Client: One leucine in a strand of the target lies against both CDR1 and CDR3 of my nanobody. The target is an acyl-CoA thioesterase.

Its sequence is: MAQEREVPDPARLRLGSYPFVREVPARFADMDIQRHINNVAIASFYEDGRANLNMRMFGEGLFARVRDFRFVVLETRTRYLREAPFPATYRVGVGITRFGRSSFEYGLGLFHDDDCVGLCESVLVHMTSSGPTAIPPERRALMEKYAFPAAVRLEP

The starting nanobody is: EVQLVESGGGLVQPGGSLRLSCAASGRTSSILIMAWFRQAPGQEREFVAGIVPLVGLDLYADSVRGRFTNSRDNSKNTLYLQMNSLRAEDTAVYYCAAVVRVDLARDKFEDWFQYWGQGTLVTVSS

The two are predicted to dock like this:
């Protein structure tokens, strides 16, 4: 019930509030027959934002060659606020909204010019073969650079 | 909304084997993690083994790694735990559990789980 009535933080609706931004040009293949960006393409725009911020923060730790260092996307939630027109170049804002001991949440926004056309939340977990594992302090320090000012920091 | 039913518990001699099953029903497409926990008398419930279905990741507590093996039948929404080389200290009630939503406020992995089975007793005794 509380989640169904959640009102987004006004900062999430402004591109300038995001600590990390990716530009994503829409392609013809992203369009549906209504001349809007289809939902699969919108999901891929959010994935581009997440993947690139993950690369910025964690670099070498993302790839399978670093065997016991993984961030797994467990849950993602998408809201469609406005139709996303084609042709257009979009911007994806990404920032950390919550920190846990082994997990964190990205808050994402999809923008056409200054208009927020959608929002996405993603829960990521630092996962080893033994299960959820505390995020190392040096990684946590990098992540703080990309947190919203109002990000919730859950005490271990 | 998710129901979990364990089976396969029983009495077995040290060094023996047992296979547990957990059948999931209801809104099983919502399951993010399925896992086995166990609780011996007078002890805290502890994680044993689990799977993250979306990425095919198997998880094991160190105490059971190499002896216990997860497997899953997706067509039946059933998680299996093959327990080999059983020891007296493996005696416990084994619970199947599922995560359908992660609450970042919860540090302890056990506290992530919203749905639990009733448990099945495994006794390892001479």
């Amino acid at each position: 019930m509380a989640q169904e009535r959640e009102v987004p933080d006004p900062a999430r609706l402004r591109l300038g509030s995001y600590p990390f931004v990716r530009e994503v040009p829409a392609r013809f293949a992203d369009m549906d027959i209504q001349r809007h960006i289809n939902n699969v393409a919108i999901a891929s725009f959010y994935e581009d934002g997440r993947a690139n911020l993950n690369m910025r923060m964690f670099g070498e730790g993302l790839f399978a060659r670093v065997r016991d260092f993984r961030f797994v996307v467990l849950e993602t939630r998408t809201r469609y606020l406005r139709e996303a027109p084609f042709p257009a170049t979009y911007r994806v804002g990404v920032g950390i909204t919550r920190f846990g001991r082994s997990s964190f949440e990205y808050g994402l926004g999809l923008f056409h010019d200054d208009d927020c056309v959608g929002l996405c939340e993603s829960v990521l977990v630092h996962m080893t073969s033994s299960g959820p594992t505390a995020i190392p302090p040096e990684r946590r320090a990098l992540m703080e650079k990309y947190a919203f000012p109002a990000a919730v920091r859950l005490e271990p | 909304e998710v129901q979990l039913v364990e089976s396969g518990g029983g009495l077995v001699q040290p060094g023996g084997s047992l296979r547990l099953s957990c059948a999931a029903s209801g809104r099983t497409s919502s399951i993010l993690i399925m896992a086995w926990f166990r609780q011996a008398p007078g002890q805290e419930r502890e994680f044993v083994a689990g799977i993250v279905p979306l990425v095919g990741l198997d998880l094991y507590a160190d105490s059971v790694r190499g002896r216990f093996t997860n497997s899953r039948d997706n067509s039946k929404n059933t998680l299996y735990l093959q327990m080999n080389s059983l020891r007296a200290e493996d005696t416990a009630v084994y619970y199947c559990a599922a995560v359908v939503r992660v609450d970042l406020a919860r540090d302890k992995f056990e506290d992530w789980f919203q749905y639990w089975g009733q448990g099945t007793l495994v006794t390892v005794s001479s």

Consultant: That is the target's Leu74, in a site made of strands and neighbouring loops. Numbering runs sequentially along each chain, not by an antibody scheme. Every structure and outcome here is a computed prediction, with no binding measurement behind it.

Client: Each trial edits the best design so far. What happens with leucine 104 to phenylalanine, in CDR3?

Consultant: It ranks lower. The binder's Leu104 rests against the target's Arg98, Ser103, Phe104 and Val123, whereas the variant has no reliable placement. A rigid ring may fit this space poorly.

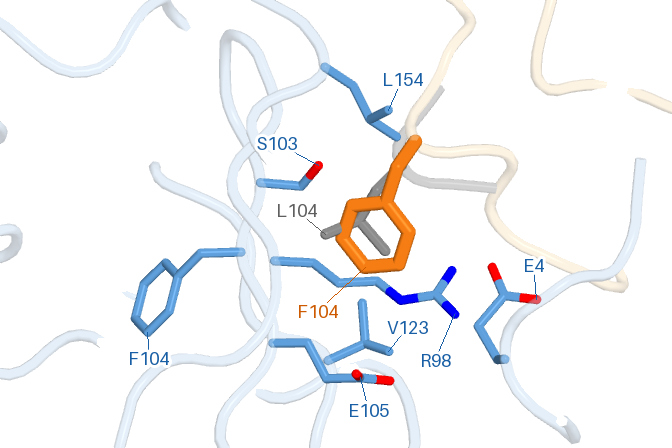
Leucine 104 to phenylalanine near the target's Arg98, Ser103, Phe104 and Val123, with the old side chain gray, the new one orange and target residues blue. The close-ups each come from a single predicted structure, whose polar contacts are dashed; only those that persist from model to model count as bonds in the text.

Client: And phenylalanine 109 to valine, in the same loop?

Consultant: Predicted affinity is far lower. The binder's Phe109 lies against the target's Pro132, and with valine the complex becomes uncertain. Aromatic rings pair well with proline, and valine is probably too small to substitute.

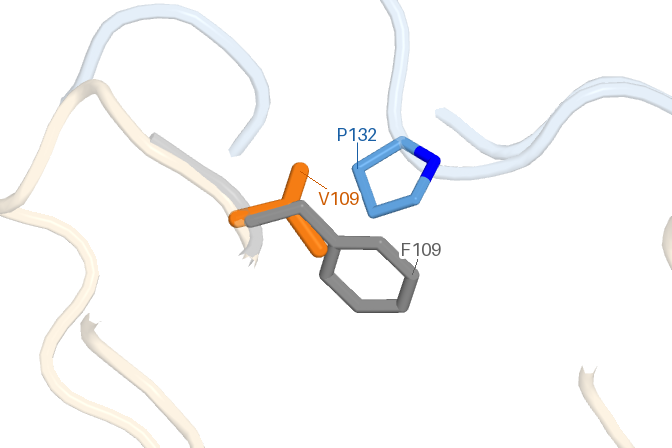
Phenylalanine 109 to valine, overlaid on the earlier pose beside the target's Pro132.

Client: What about leucine 32 to phenylalanine in CDR1, with leucine 54 to phenylalanine and leucine 59 to aspartate in CDR2?

Consultant: Together they are predicted to be very harmful. Originally, the binder's Leu32 meets the target's Glu75, Leu54 grazes Val73, and Leu59 covers Met127, Ser129 and Gly131. No dependable pose remains. A charge against methionine could be costly, but the blame cannot be divided.

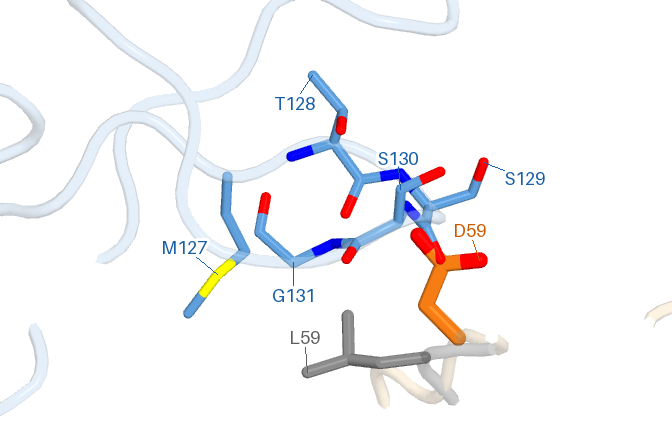
Leucine 59 to aspartate, overlaid on the earlier pose near the target's Met127, Ser129 and Gly131.

Client: How does isoleucine 33 to threonine fare, in CDR1?

Consultant: It ranks far lower. The binder's Ile33 makes a hydrophobic contact with the target's Leu74, and the threonine variant cannot be placed with confidence. A smaller, more polar side chain presumably covers that leucine poorly.

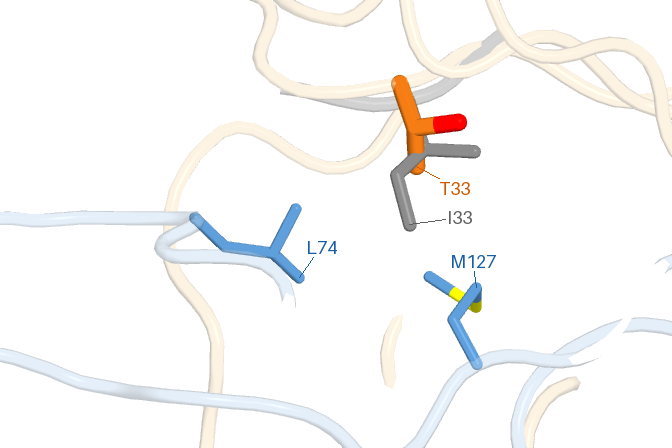
Isoleucine 33 to threonine, overlaid on the earlier pose near the target's Leu74 and Met127.

Client: What does leucine 104 to methionine do?

Consultant: The design is predicted to bind better, and becomes the best design so far. Methionine keeps leucine's partners and adds the target's Phe99 and Glu105, probably because a slender, flexible chain reaches further. The binder's Val102 also gains a backbone hydrogen bond to the target's Glu75, while binder Ala105 leaves target Leu154.

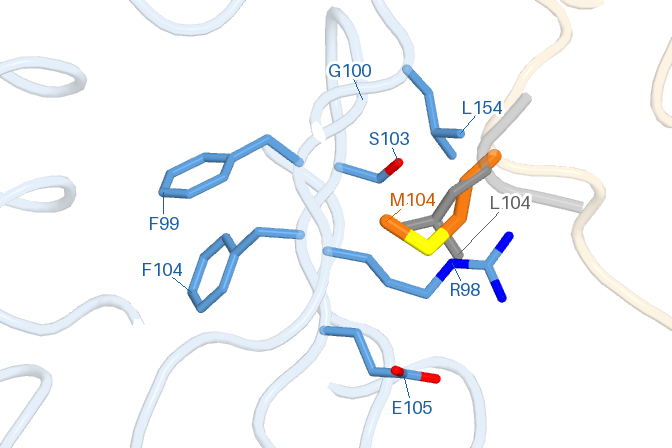
Leucine 104 to methionine among the target's Arg98, Phe99, Ser103, Phe104 and Glu105.

Client: With Met104 in place, what about leucine 59 to threonine?

Consultant: That is predicted to be very harmful. The binder's Leu59 spans the target's Met127, Ser129 and Gly131, and threonine leaves the binding mode unresolved. This single edit suggests that leucine's nonpolar bulk matters here.

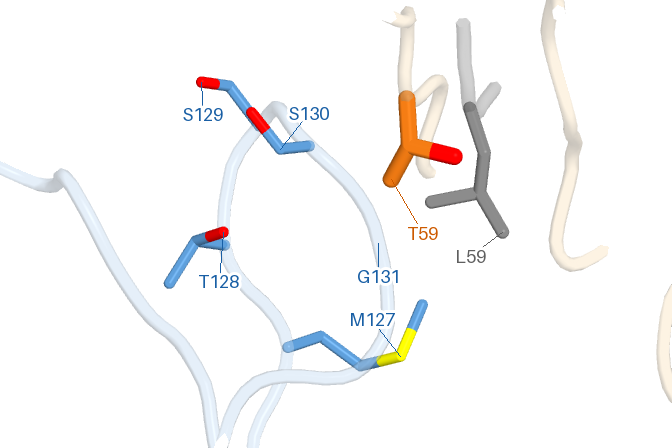
Leucine 59 to threonine beside the target's stretch from Met127 to Gly131.

Client: And aspartate 107 to asparagine, in CDR3?

Consultant: Predicted affinity is higher, so Asn107 joins Met104 in the best design so far. Both side chains lie against the target's Arg101, and the hydrogen bond from binder Val102 to target Glu75 disappears, so the contacts do not explain the gain. Shedding a negative charge may help, since the target's Glu155 is nearby.

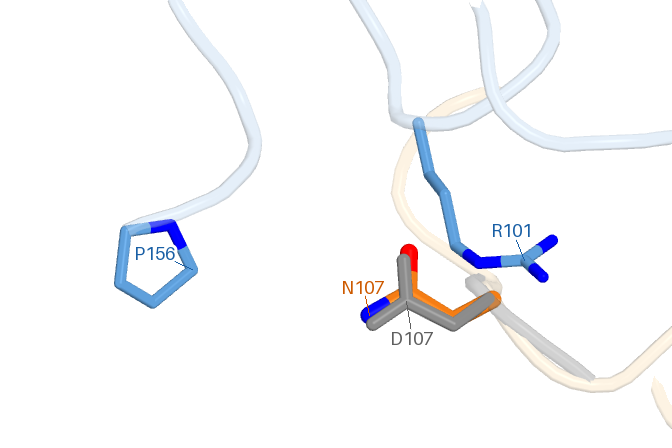
Aspartate 107 to asparagine near the target's Arg101 and Pro156.

Client: What comes of methionine 104 to proline?

Consultant: It ranks far lower. Of methionine's partners on the target, proline retains only Arg98. The binder's Asn107 picks up the target's Pro156, but binder Leu32 loses target Glu75. Proline lacks methionine's reach and may also distort the loop.

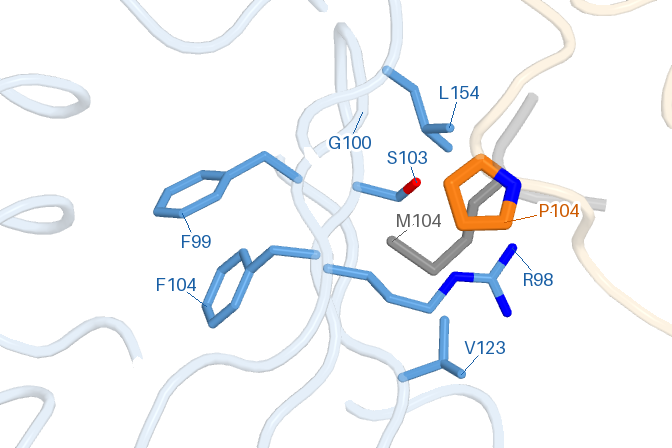
Methionine 104 to proline near the target's Arg98, Phe99, Ser103, Phe104 and Val123.

Client: And asparagine 107 to glutamate?

Consultant: The variant is predicted to bind worse. Glutamate still touches the target's Arg101, but brings its charge close to the target's Glu155. Repulsion is a plausible cause, consistent with asparagine outranking aspartate.

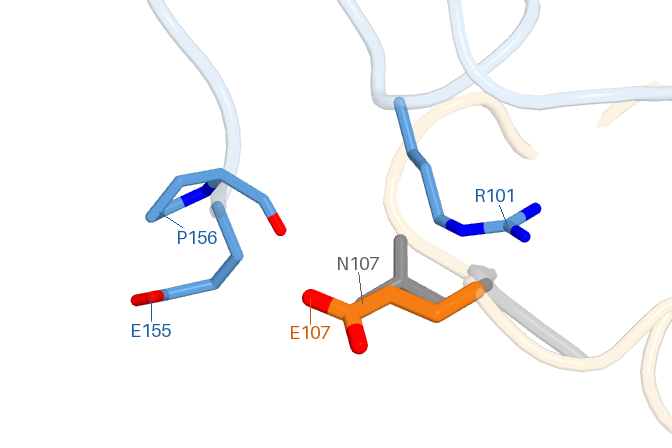
Asparagine 107 to glutamate near the target's Arg101, Glu155 and Pro156.

Client: How about valine 52 to tyrosine and valine 55 to proline in CDR2, plus arginine 101 to glutamate in CDR3?

Consultant: The combination ranks far lower. Beforehand, the binder's Val52 brushes the target's Val72, Leu74 and Met127, its Val55 sits on Val72, and its own Arg101 skims Glu75. Afterwards there is no trustworthy pose. Crowding, a constrained backbone or charge repulsion could each contribute.

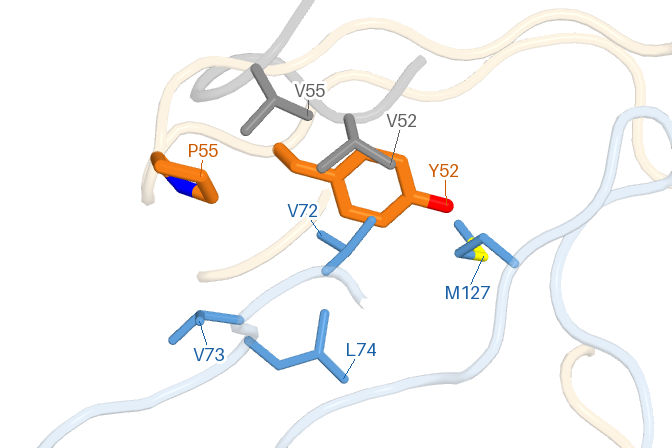
Valine 52 to tyrosine and valine 55 to proline near the target's Val72, Val73, Leu74 and Met127.

Client: What about leucine 57 to phenylalanine and aspartate 58 to glutamate in CDR2, with valine 102 to phenylalanine in CDR3?

Consultant: These are predicted to be helpful, and all enter the best design so far. Where the binder's Leu57 meets only the target's Met127, Phe57 also reaches Arg70, Val72 and Thr128. Binder Phe102 keeps valine's contacts with target Leu74 and Val123 and adds Ser103. Binder residue 58 stays at the fringe of target Ser129.

Elsewhere, the binder's Val52 and Leu54 settle onto the target's Val72 and Val73, its Met104 trades Val123 for Gly100, and its Leu59 loses Ser129. The rings plausibly cover more nonpolar surface, though no edit can be credited alone.

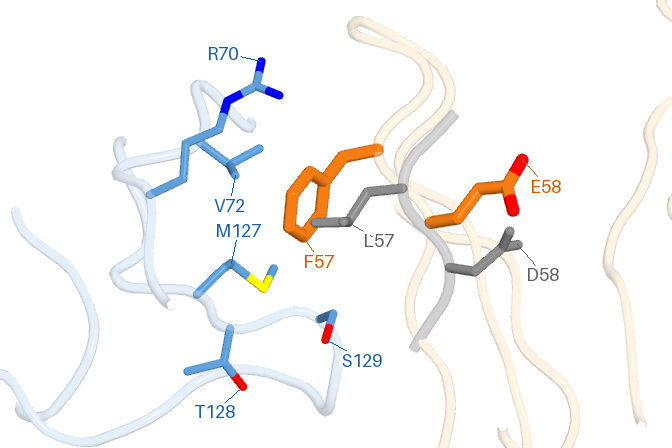
Leucine 57 to phenylalanine and aspartate 58 to glutamate near the target's Arg70, Val72, Met127, Thr128 and Ser129.

Client: Back in CDR1, what does leucine 32 to isoleucine do?

Consultant: Predicted affinity is lower. Either side chain touches the target's Leu74 and Glu75. The binder's Phe102 gains the target's Val125, but its Met104 loses Gly100 and Leu154. Branching next to the backbone may shift how the binder sits, although the local contacts offer no explanation.

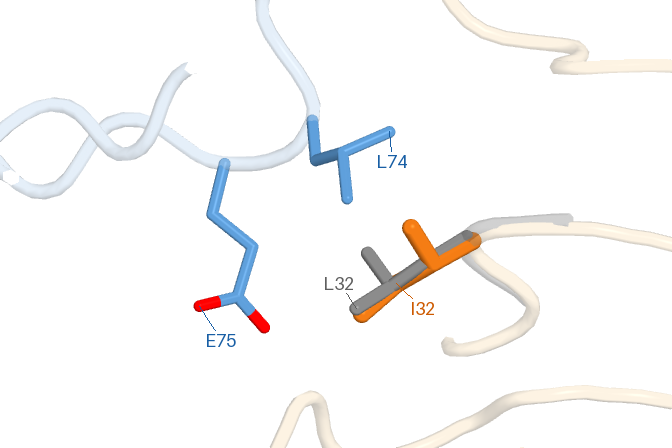
Leucine 32 to isoleucine beside the target's Leu74 and Glu75.

Client: And leucine 32 to histidine, leucine 54 to isoleucine and asparagine 107 to arginine together?

Consultant: That set ranks lower. The binder's His32 keeps leucine's contacts and hydrogen-bonds to the backbone of target Leu74. Binder Arg107 bonds to the backbone of target Glu155 and Pro156, and binder Leu59 regains target Ser129. However, Arg107 puts a positive charge beside the target's Arg101, and binder Ile54 loosens from target Val73. Either might offset the new bonds.

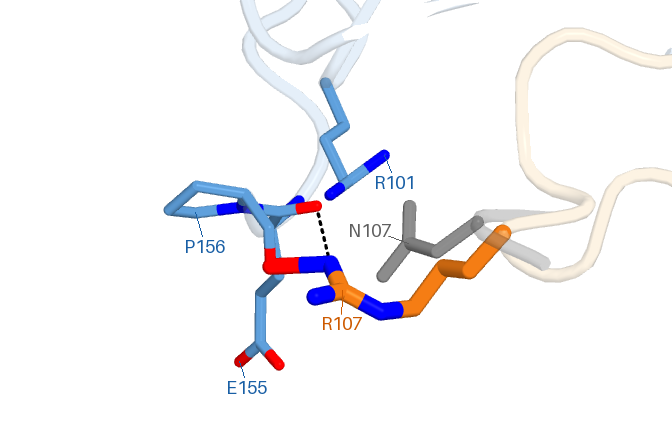
Asparagine 107 to arginine near the target's Arg101, Glu155 and Pro156.

Client: What about leucine 32 to lysine?

Consultant: It is predicted to be harmless, ranking about the same, so leucine stays. Lysine preserves the contacts with the target's Leu74 and Glu75 and forms a salt bridge with the latter. The cost of pulling charges from water may cancel that attraction.

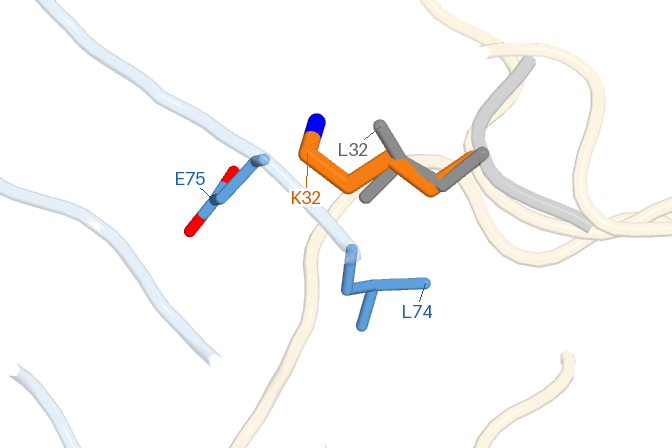
Leucine 32 to lysine beside the target's Leu74 and Glu75.

Client: And isoleucine 33 to glutamate?

Consultant: The design is predicted to bind far worse. The binder's Ile33 leans on the target's Leu74, while glutamate yields no convincing complex. As with threonine, polarity seems ill suited to this spot.

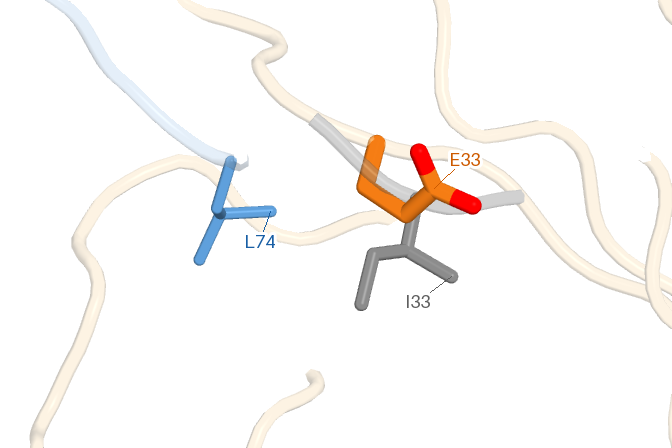
Isoleucine 33 to glutamate beside the target's Leu74.

Client: How does methionine 104 to valine turn out?

Consultant: Predicted affinity is far lower. In this design methionine contacts the target's Arg98, Phe99, Gly100, Ser103, Phe104 and Leu154, and valine holds only Leu154. Like proline, it appears too short.

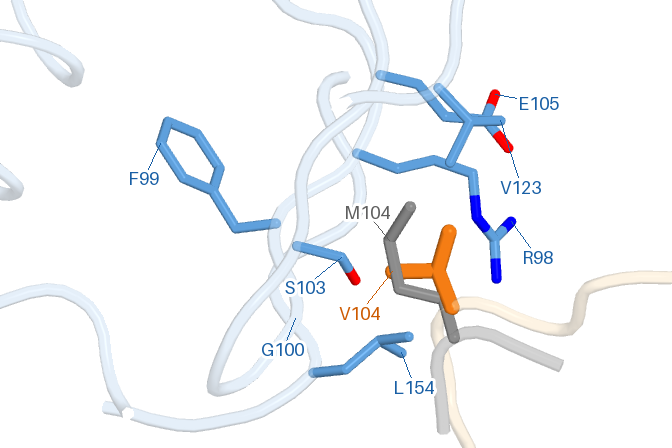
Methionine 104 to valine near the target's Arg98, Phe99, Gly100, Ser103 and Leu154.

Client: And valine 52 to serine?

Consultant: It ranks far lower. The binder's Val52 rests on the target's Val72, but serine finds no lasting partner. Binder Leu54 also loses target Val73, and binder Phe57 loses target Arg70 and Thr128, despite a new hydrogen bond from binder Arg65 to the backbone of target Ser129. Valine probably helps seat the whole of CDR2.

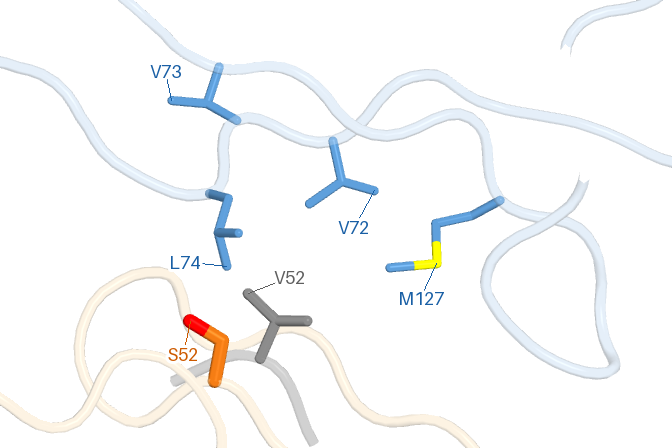
Valine 52 to serine near the target's Val72, Val73, Leu74 and Met127.

Client: Which design is best overall?

Consultant: The one carrying Phe57, Glu58, Phe102, Met104 and Asn107. It ranks far higher than the start, and its predicted interface is confident.

Its sequence is: EVQLVESGGGLVQPGGSLRLSCAASGRTSSILIMAWFRQAPGQEREFVAGIVPLVGFELYADSVRGRFTNSRDNSKNTLYLQMNSLRAEDTAVYYCAAVVRFDMARNKFEDWFQYWGQGTLVTVSS

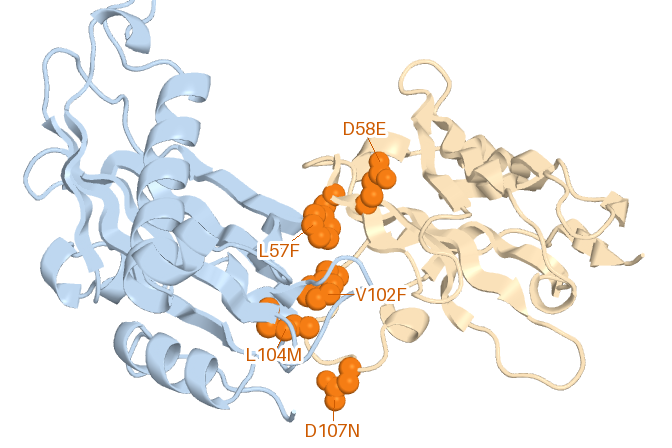
The final complex, with the target pale blue, the binder pale orange and side chains that differ from the start as orange spheres.

Client: So what does this target want from a binder?

Consultant: The predictions favor nonpolar cover for its strands: binder Ile33 on target Leu74, Val52 on Val72, and Leu59 on Met127. Phenylalanines at binder positions 57 and 102 extend that cover, though they are supported only jointly, alongside Glu58.

In CDR3, they favor long, flexible methionine at 104, reaching the target's Arg98 to Gly100, Ser103 and Phe104. Binder position 107 does best with neutral asparagine near the target's Arg101 and Glu155. Binder Phe109 supplies a ring against target Pro132, accompanied by Trp112. The framework's Tyr60, Asp62 and Arg65 hydrogen-bond to the target's loop at Ser129 and Ser130, but their importance is untested. Binder position 32 accepts leucine or lysine.

The predictions disfavor polar replacements at binder positions 33, 52 and 59, short or rigid side chains at 104, a negative charge at 107, valine at 109 and isoleucine at 32.